# A nanobody against the strands of a Trp-rich protein

A proline, wedged between a strand and a short helix, marked the site studied here on the TIGR02450 family Trp-rich protein from Pseudomonadota. Nothing was measured experimentally: both the structures and the binding effects were computational predictions.

Target sequence: MTTTRRLNPEKLLLSKWTAAAPRDKEKHFLVVALGRPAPDCPVETVTLEAVYTRHQQTMPWQALRDDEQWRQGWK

Starting nanobody (VHH): QWQLVESGGGLVQAGGSLRLSCTASGRTLSDYTVGWYRQTAGNEREWVAFILTNGMTIYADSVKGRFTISRDNAKNTVYLQMNSLKPEDTAVYYCARFEVNPRIKYVYDYWGQGTPVTVSS

Predicted starting complex, target first:
């Protein structure tokens, strides 16, 4: 990986994402939740919902910086 | 009532390997995202590796190529294989299960008590 995108995790709610290599026929995602250990702590995780299947996954927000796996927007 | 239990920690020399286990009693891990975190004294905990319900794995840059997360659903267990250990990997390692309530878009997290790992030079 030669490039890492810059993201503000506090701004990720409702952002739209596309998996570069879709699995289980899930390509387009919406961030539906942010996770933090306490109210005064930084965001640690995001929850993505696959638009078609409604399946949700929680992951570190930093995973979205990998532009070989994720494209911002619904492409 | 139910517990996440980490095991497999210990003392190991640099360059060595350990395999950590995270097991749940009374609840399944198979339908949930599970992550490993670590924490050193006086510092915030940091994420290390995640395994998603669809099998996707995600690693922190500091451990890529050295650590592998996997799950065995028949044993209700998630593993962290740690190779090429360095003194900076010394920490208490915790596993966490993340549960999403889709109606209120809330994430519940459940944590184990941790297993200490010491890597000596």

Residues are numbered sequentially along each chain, not by an antibody scheme. At the start, the binder's Trp47, Phe50 and Ile58 gathered around that proline, target Pro60, while its CDR loops met the strand leading up to it. A script chose the mutations, all in the binder, and applied them to the parent sequence, meaning the best design at the time.

## CDR2 and CDR3 along the target's strands

The first mutant combined T33N, N54H and V100Y. The binder's Thr33 had hydrogen-bonded to the backbone of target Thr58, its Asn54 had grazed target Arg23, Asp24 and Gln57, and its Val100 had rested on target Thr47 and Gln56. The mutant ranked far lower and was dropped. No reliable pose emerged, so crowding by the bulky tyrosine and loss of the threonine's bond were only possibilities.

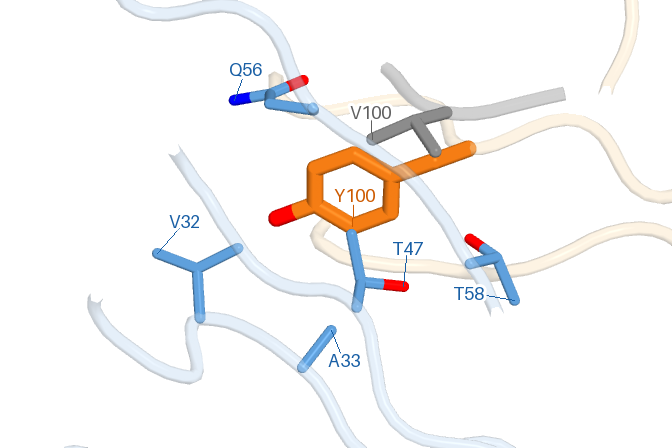
V100Y near target Val32, Ala33, Thr47, Gln56 and Thr58, with the old side chain gray, the new one orange and the target's residues blue. Each close-up shows one of several predicted models, with close polar atoms joined by dashes; some don't hold up in repeat predictions, and the text doesn't count them.

I104D put a charge on a CDR3 position that had no lasting contact with the target. The prediction was about level, and the parent sequence stayed. The aspartate found no steady partner either, which probably explained the indifference.

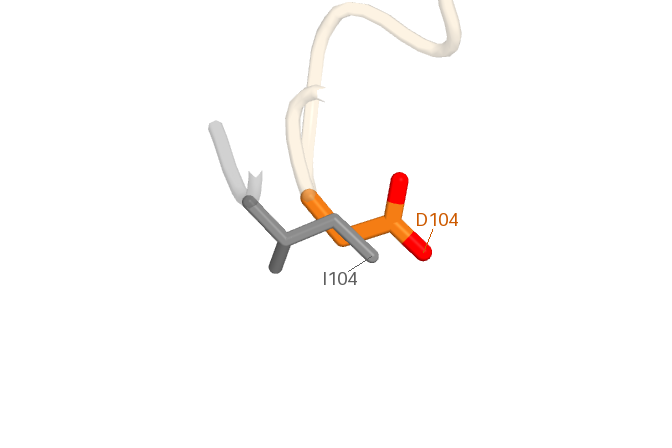
I104D, with no target residue near enough to draw.

T53I, K105N and D109T came next. The binder's Thr53 had bonded to target Gln57 through both backbone and side chain, its Lys105 had formed a salt bridge with target Glu49, and its Asp109 had lacked a steady partner. This mutant came out ahead in the prediction and became the parent sequence. Binder Ile53 kept the backbone bond, while binder Asn105 leaned on target Leu13 and paired backbone to backbone with target Leu34. The binder's Asn54 also engaged target Gln57, and its Val107 reached target Ala33. Backbone pairing may have served CDR3 better than a flexible salt bridge, though no single mutation could be credited.

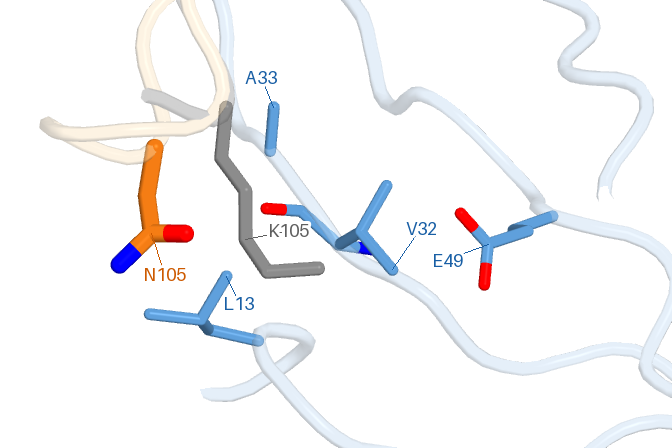
K105N beside target Leu13, Val32, Ala33 and Glu49.

The next mutant carried L52D, N105I and Y106L. The binder's Leu52 had lain against target Gln57 and Met59, its Asn105 against target Leu13 and Leu34, and its Tyr106 had bonded to the backbone of target Arg36. The combination was computed to be strongly unfavorable and was discarded. The binder could not be placed with confidence. Burying an aspartate against methionine was a plausible cost, but the CDR3 mutations could also have contributed.

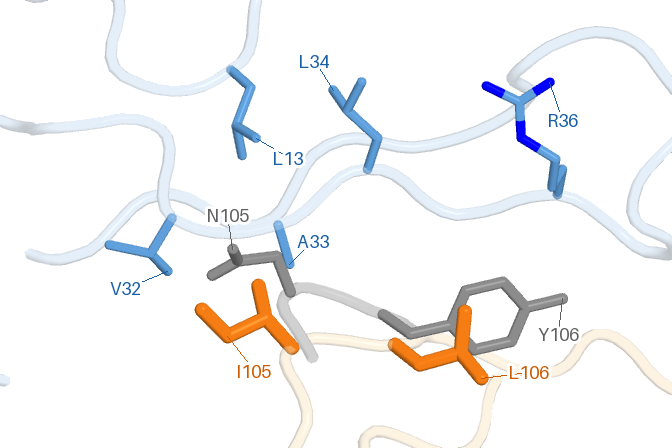
N105I and Y106L with target Leu13, Val32, Ala33, Leu34 and Arg36.

L52T, I58S and V107N made three hydrophobic side chains polar. Binder Leu52 had covered target Gln57 and Met59, and binder Ile58 target Met59, Pro60 and Ala63. Binder Val107 had run along target Ala33 to Gly35, sharing a backbone bond with target Leu34. The mutant fell far behind in the prediction and was not kept. It gave no trustworthy pose, perhaps because too much nonpolar surface disappeared at once.

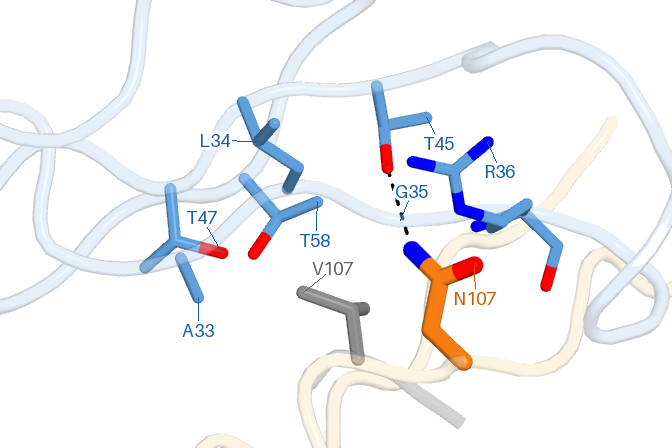
V107N among target Ala33 to Arg36, Thr45, Thr47 and Thr58.

V100P, made alone, replaced the CDR3 valine that sat on target Thr47. It ranked higher and was carried forward. The proline kept that contact, binder Pro102 gained target Val32, and binder Trp111 gained target Pro37, although binder Ile58 left target Met59. Proline restricts its own backbone, so it may have held the loop in a shape that suited these strands.

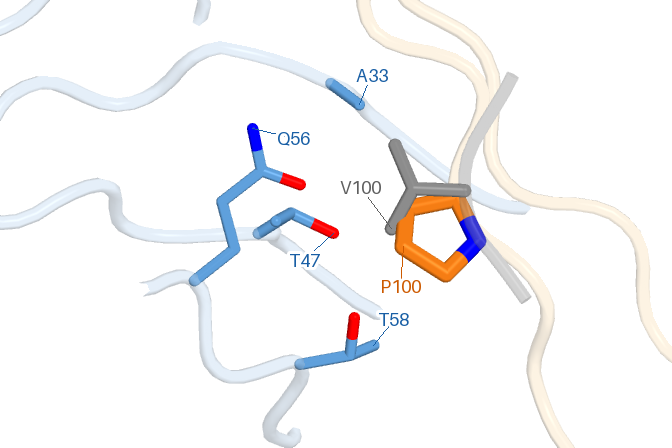
V100P facing target Ala33, Thr47, Gln56 and Thr58.

## The short helix and the middle of CDR3

I58V was then paired with I104D. The binder's Ile58 had touched target Pro60, while its Ile104 still had no stable contact. The pair came out far behind in the prediction, leaving the parent sequence in place. Binder Val58 touched target Pro60 and Ala63, and binder Met56 reached target Trp70. However, binder Trp47 lost its hydrogen bond to target Gln62, and binder Asn105 lost target Leu13 and Val32. I104D had been neutral earlier, but in a different parent sequence, so the cost could not be pinned on the valine.

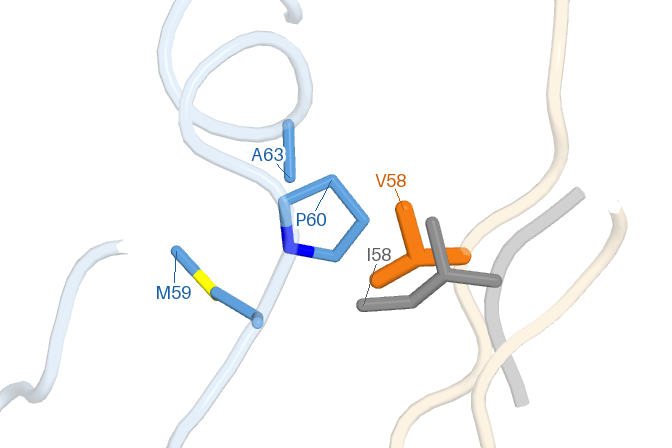
I58V next to target Met59, Pro60 and Ala63.

P100V and I104T exchanged the proline on target Thr47 for the original valine and altered the unengaged isoleucine again. This mutant ranked far lower and was set aside. The valine still met target Thr47, but contacts vanished between binder Pro102 and target Val32, binder Phe50 and target Thr45, and the hydrogen bond from binder Trp47 to target Gln62 broke. That fitted a loop-shaping role for proline, without excluding an effect of the threonine.

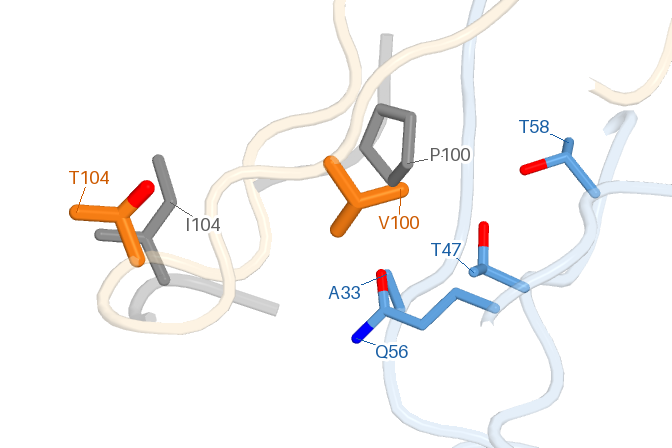
P100V and I104T with target Ala33, Thr47, Gln56 and Thr58.

I53Q and I58V changed two CDR2 isoleucines, the first bonded through its backbone to target Gln57 and the second resting on target Pro60. Together they were computed to be favorable, and both entered the parent sequence. The pose shifted: binder Gln53 kept the backbone bond, while binder Val58 and Trp47 settled on target Ala63. New hydrogen bonds joined binder Tyr37 to target Glu44 and binder Asn54 to target Glu26, though the bond to target Gln62 went and binder Phe50 left target Thr45 and Met59. Since I58V had also appeared in a much lower-ranked mutant, its effect probably depended on the accompanying mutation.

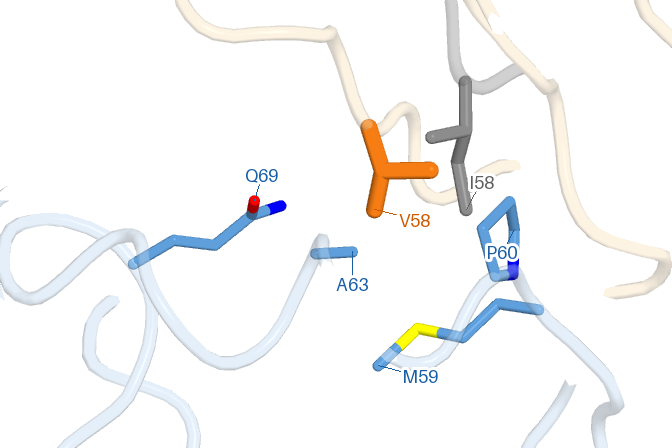
I58V with target Met59, Pro60, Ala63 and Gln69.

## The flanks at target Arg36 and Trp70

T57V and N105S followed. Binder Thr57 had made a backbone bond to target Gln69, and binder Asn105 had lain on target Leu34, bonding to its backbone and that of target Arg36. The prediction put this mutant far behind, and it was dropped. Binder Val57 preserved its bond, but binder Ser105 only brushed target Leu34, and binder Tyr106 and Val107 lost packing against target Pro37 and Arg36, respectively. Serine may have been too short to secure this stretch, although it was not tested alone.

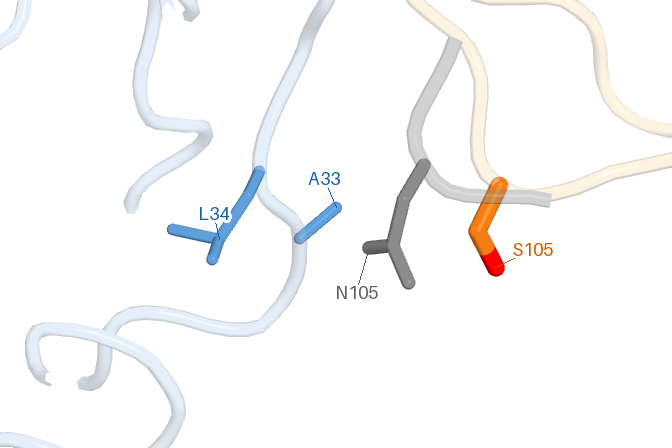
N105S beside target Ala33 and Leu34.

T57Q and V58S altered the threonine bonded to target Gln69 and the valine lying on target Ala63. The result ranked far lower, so neither was retained. Binder Gln57 only skimmed target Asp66 and Gln69, while binder Ser58 touched target Ala63 and Asp66 and bonded to target Trp70. Elsewhere, binder Tyr37 lost target Glu44, and binder Lys64 lost a salt bridge to target Glu68. The new hydrogen bond apparently did not repay these losses.

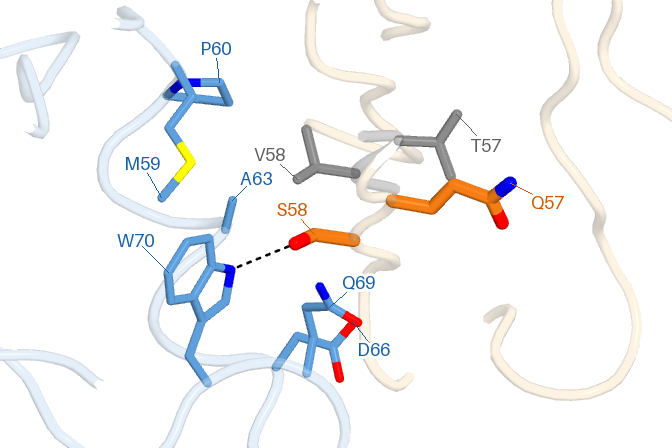
V58S and T57Q among target Met59, Pro60, Ala63, Asp66, Gln69 and Trp70.

V58I and V107A enlarged one valine and trimmed another. The first had touched target Ala63; the second had fitted against target Gly35, Arg36 and Thr45, pairing with the arginine's backbone. The mutations were computed to be highly unfavorable and were not adopted. The pose moved, returning binder Ile58 to target Pro60 and switching the backbone pairing of binder Ala107 to target Leu34. One or both valines probably helped hold the parent sequence's alignment.

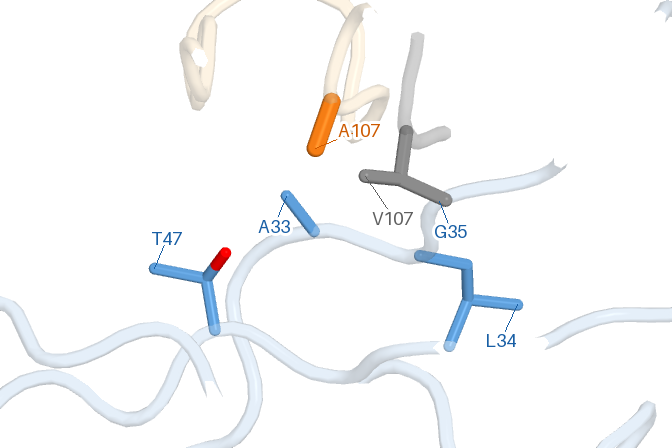
V107A near target Ala33, Leu34, Gly35 and Thr47, with the old binder laid onto the new pose.

M56Q swapped the CDR2 methionine lying against target Trp70 for a polar residue of similar length. It ranked far below the parent sequence, which was retained. The glutamine lay against target Arg23 instead, and the binder lost links to target Glu26 and Glu68, along with its Pro100 contact on target Thr58. Methionine's flexible, sulfur-containing chain likely suited the aromatic ring better than an amide did.

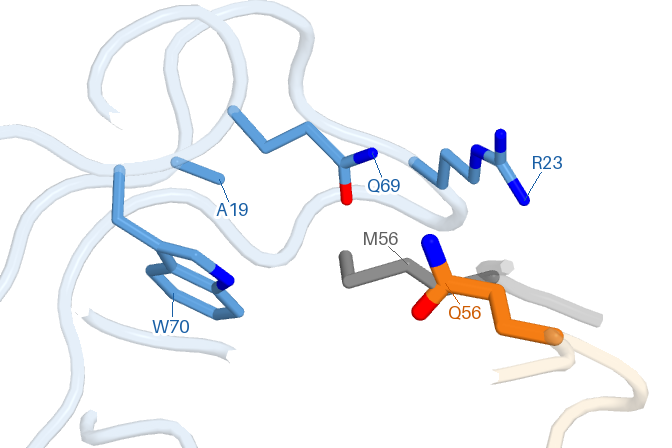
M56Q with target Ala19, Arg23, Gln69 and Trp70.

## The surface around target Pro60 and Thr45

F50V, M56D and Y106W replaced residues that had rested on target Pro60, Trp70 and Pro37, respectively. This mutant came out far behind in the prediction and went no further. Without a dependable pose, contacts could not explain the result. Shrinking an aromatic side chain, placing a charge by tryptophan and enlarging the tyrosine could each have been costly.

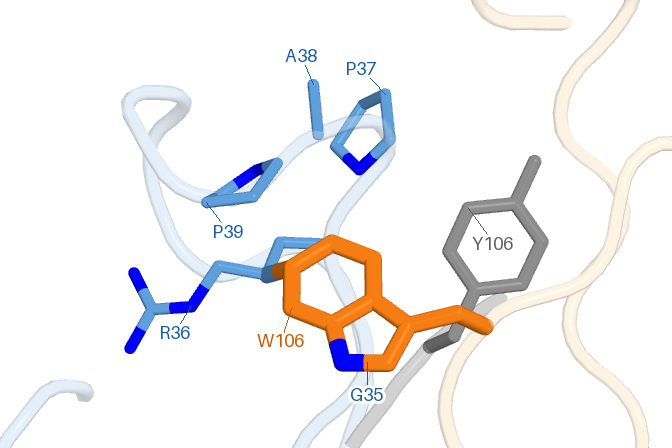
Y106W alongside target Gly35, Arg36, Pro37, Ala38 and Pro39.

F98L removed the CDR3 ring that had spanned target Thr45, Thr58, Met59 and Pro60. The ranking hardly moved, and phenylalanine stayed. Leucine only grazed those residues, and the bond to target Glu44 was lost, while binder Gln53 gained packing on target Gln57. These contacts did not readily explain the tolerance.

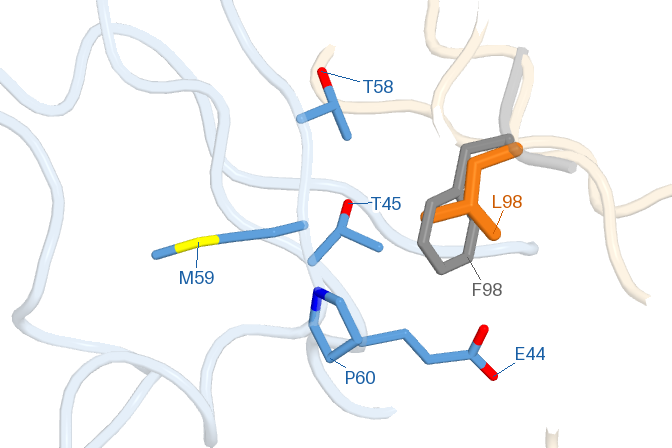
F98L opposite target Glu44, Thr45, Thr58, Met59 and Pro60.

V107E introduced a charge where valine had nestled against target Gly35, Arg36 and Thr45. It was computed to be very unfavorable and was rejected. Glutamate held no steady contact, even with the arginine, and the backbone pairing disappeared along with links to target Glu44 and Glu68. The spot seemed to prefer a compact, nonpolar side chain that favors an extended backbone.

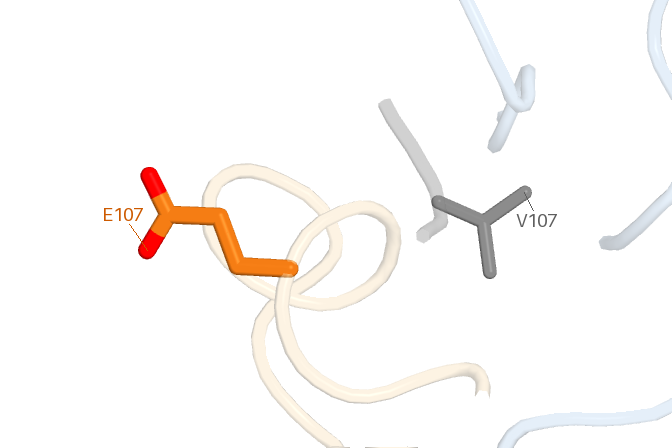
V107E, with the old binder laid onto the new pose and no target residue near enough to draw.

F98W enlarged the ring that had covered target Thr45, Thr58, Met59 and Pro60. The mutant ranked far lower and was not kept. Tryptophan touched the same residues, but binder Trp47 left target Ala63, binder Pro100 left target Thr58, and the salt bridge to target Glu68 broke. Given that leucine was tolerated, the extra bulk may have pushed other contacts apart.

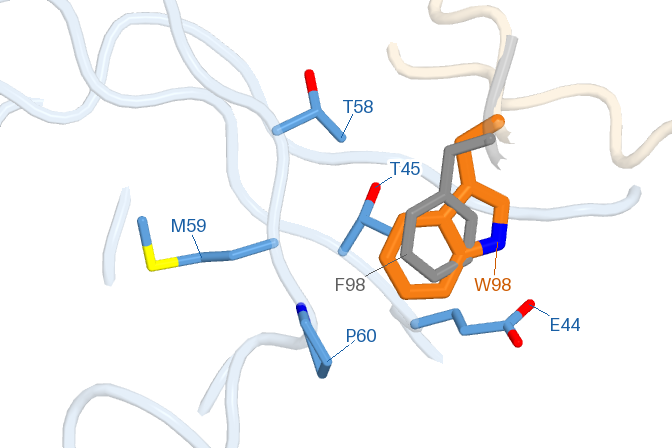
F98W opposite target Glu44, Thr45, Thr58, Met59 and Pro60.

## The whole interface

The best design overall carried T53Q, I58V, V100P, K105N and D109T. It ranked far higher than the starting nanobody, and its interface was predicted with confidence.

Final sequence: QWQLVESGGGLVQAGGSLRLSCTASGRTLSDYTVGWYRQTAGNEREWVAFILQNGMTVYADSVKGRFTISRDNAKNTVYLQMNSLKPEDTAVYYCARFEPNPRINYVYTYWGQGTPVTVSS

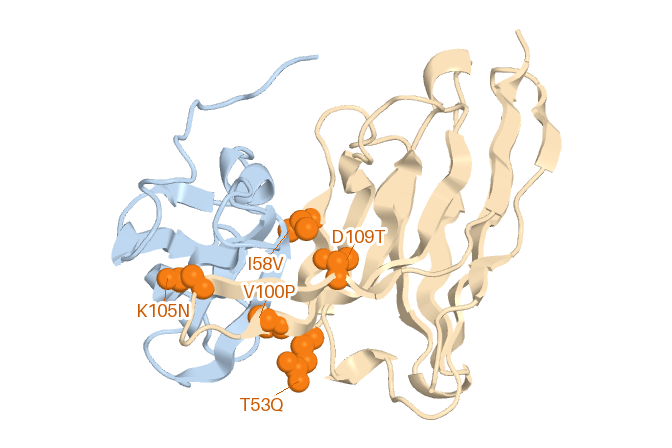
The final complex, with the target pale blue, the binder pale orange and the side chains that differ from the start as orange spheres.

The predictions favored a nonpolar center, with binder Trp47, Phe50, Leu52, Val58 and Phe98 covering the target from Gln57 to Ala63. Binder position 98 accepted phenylalanine or leucine, and position 100 did best with proline. On one flank, they favored binder Met56 against target Trp70. On the other, they favored binder Asn105, Tyr106 and Val107 along target Leu34 to Pro37, combining backbone pairing with close packing.

Polar contacts completed the modelled interface: binder Thr33 with target Thr58, binder Tyr37 with target Glu44, binder Gln53 and Asn54 with target Gln57, binder Thr57 with target Gln69, and binder Lys64 with target Asp66 and Glu68.

The clearest things to avoid in the binder, according to the predictions, were glutamine at 56, tryptophan at 98 and glutamate at 107. Polar residues at 52 or 58 and replacements for Asn105 also fared poorly, but only in combined mutants, so those warnings were less certain.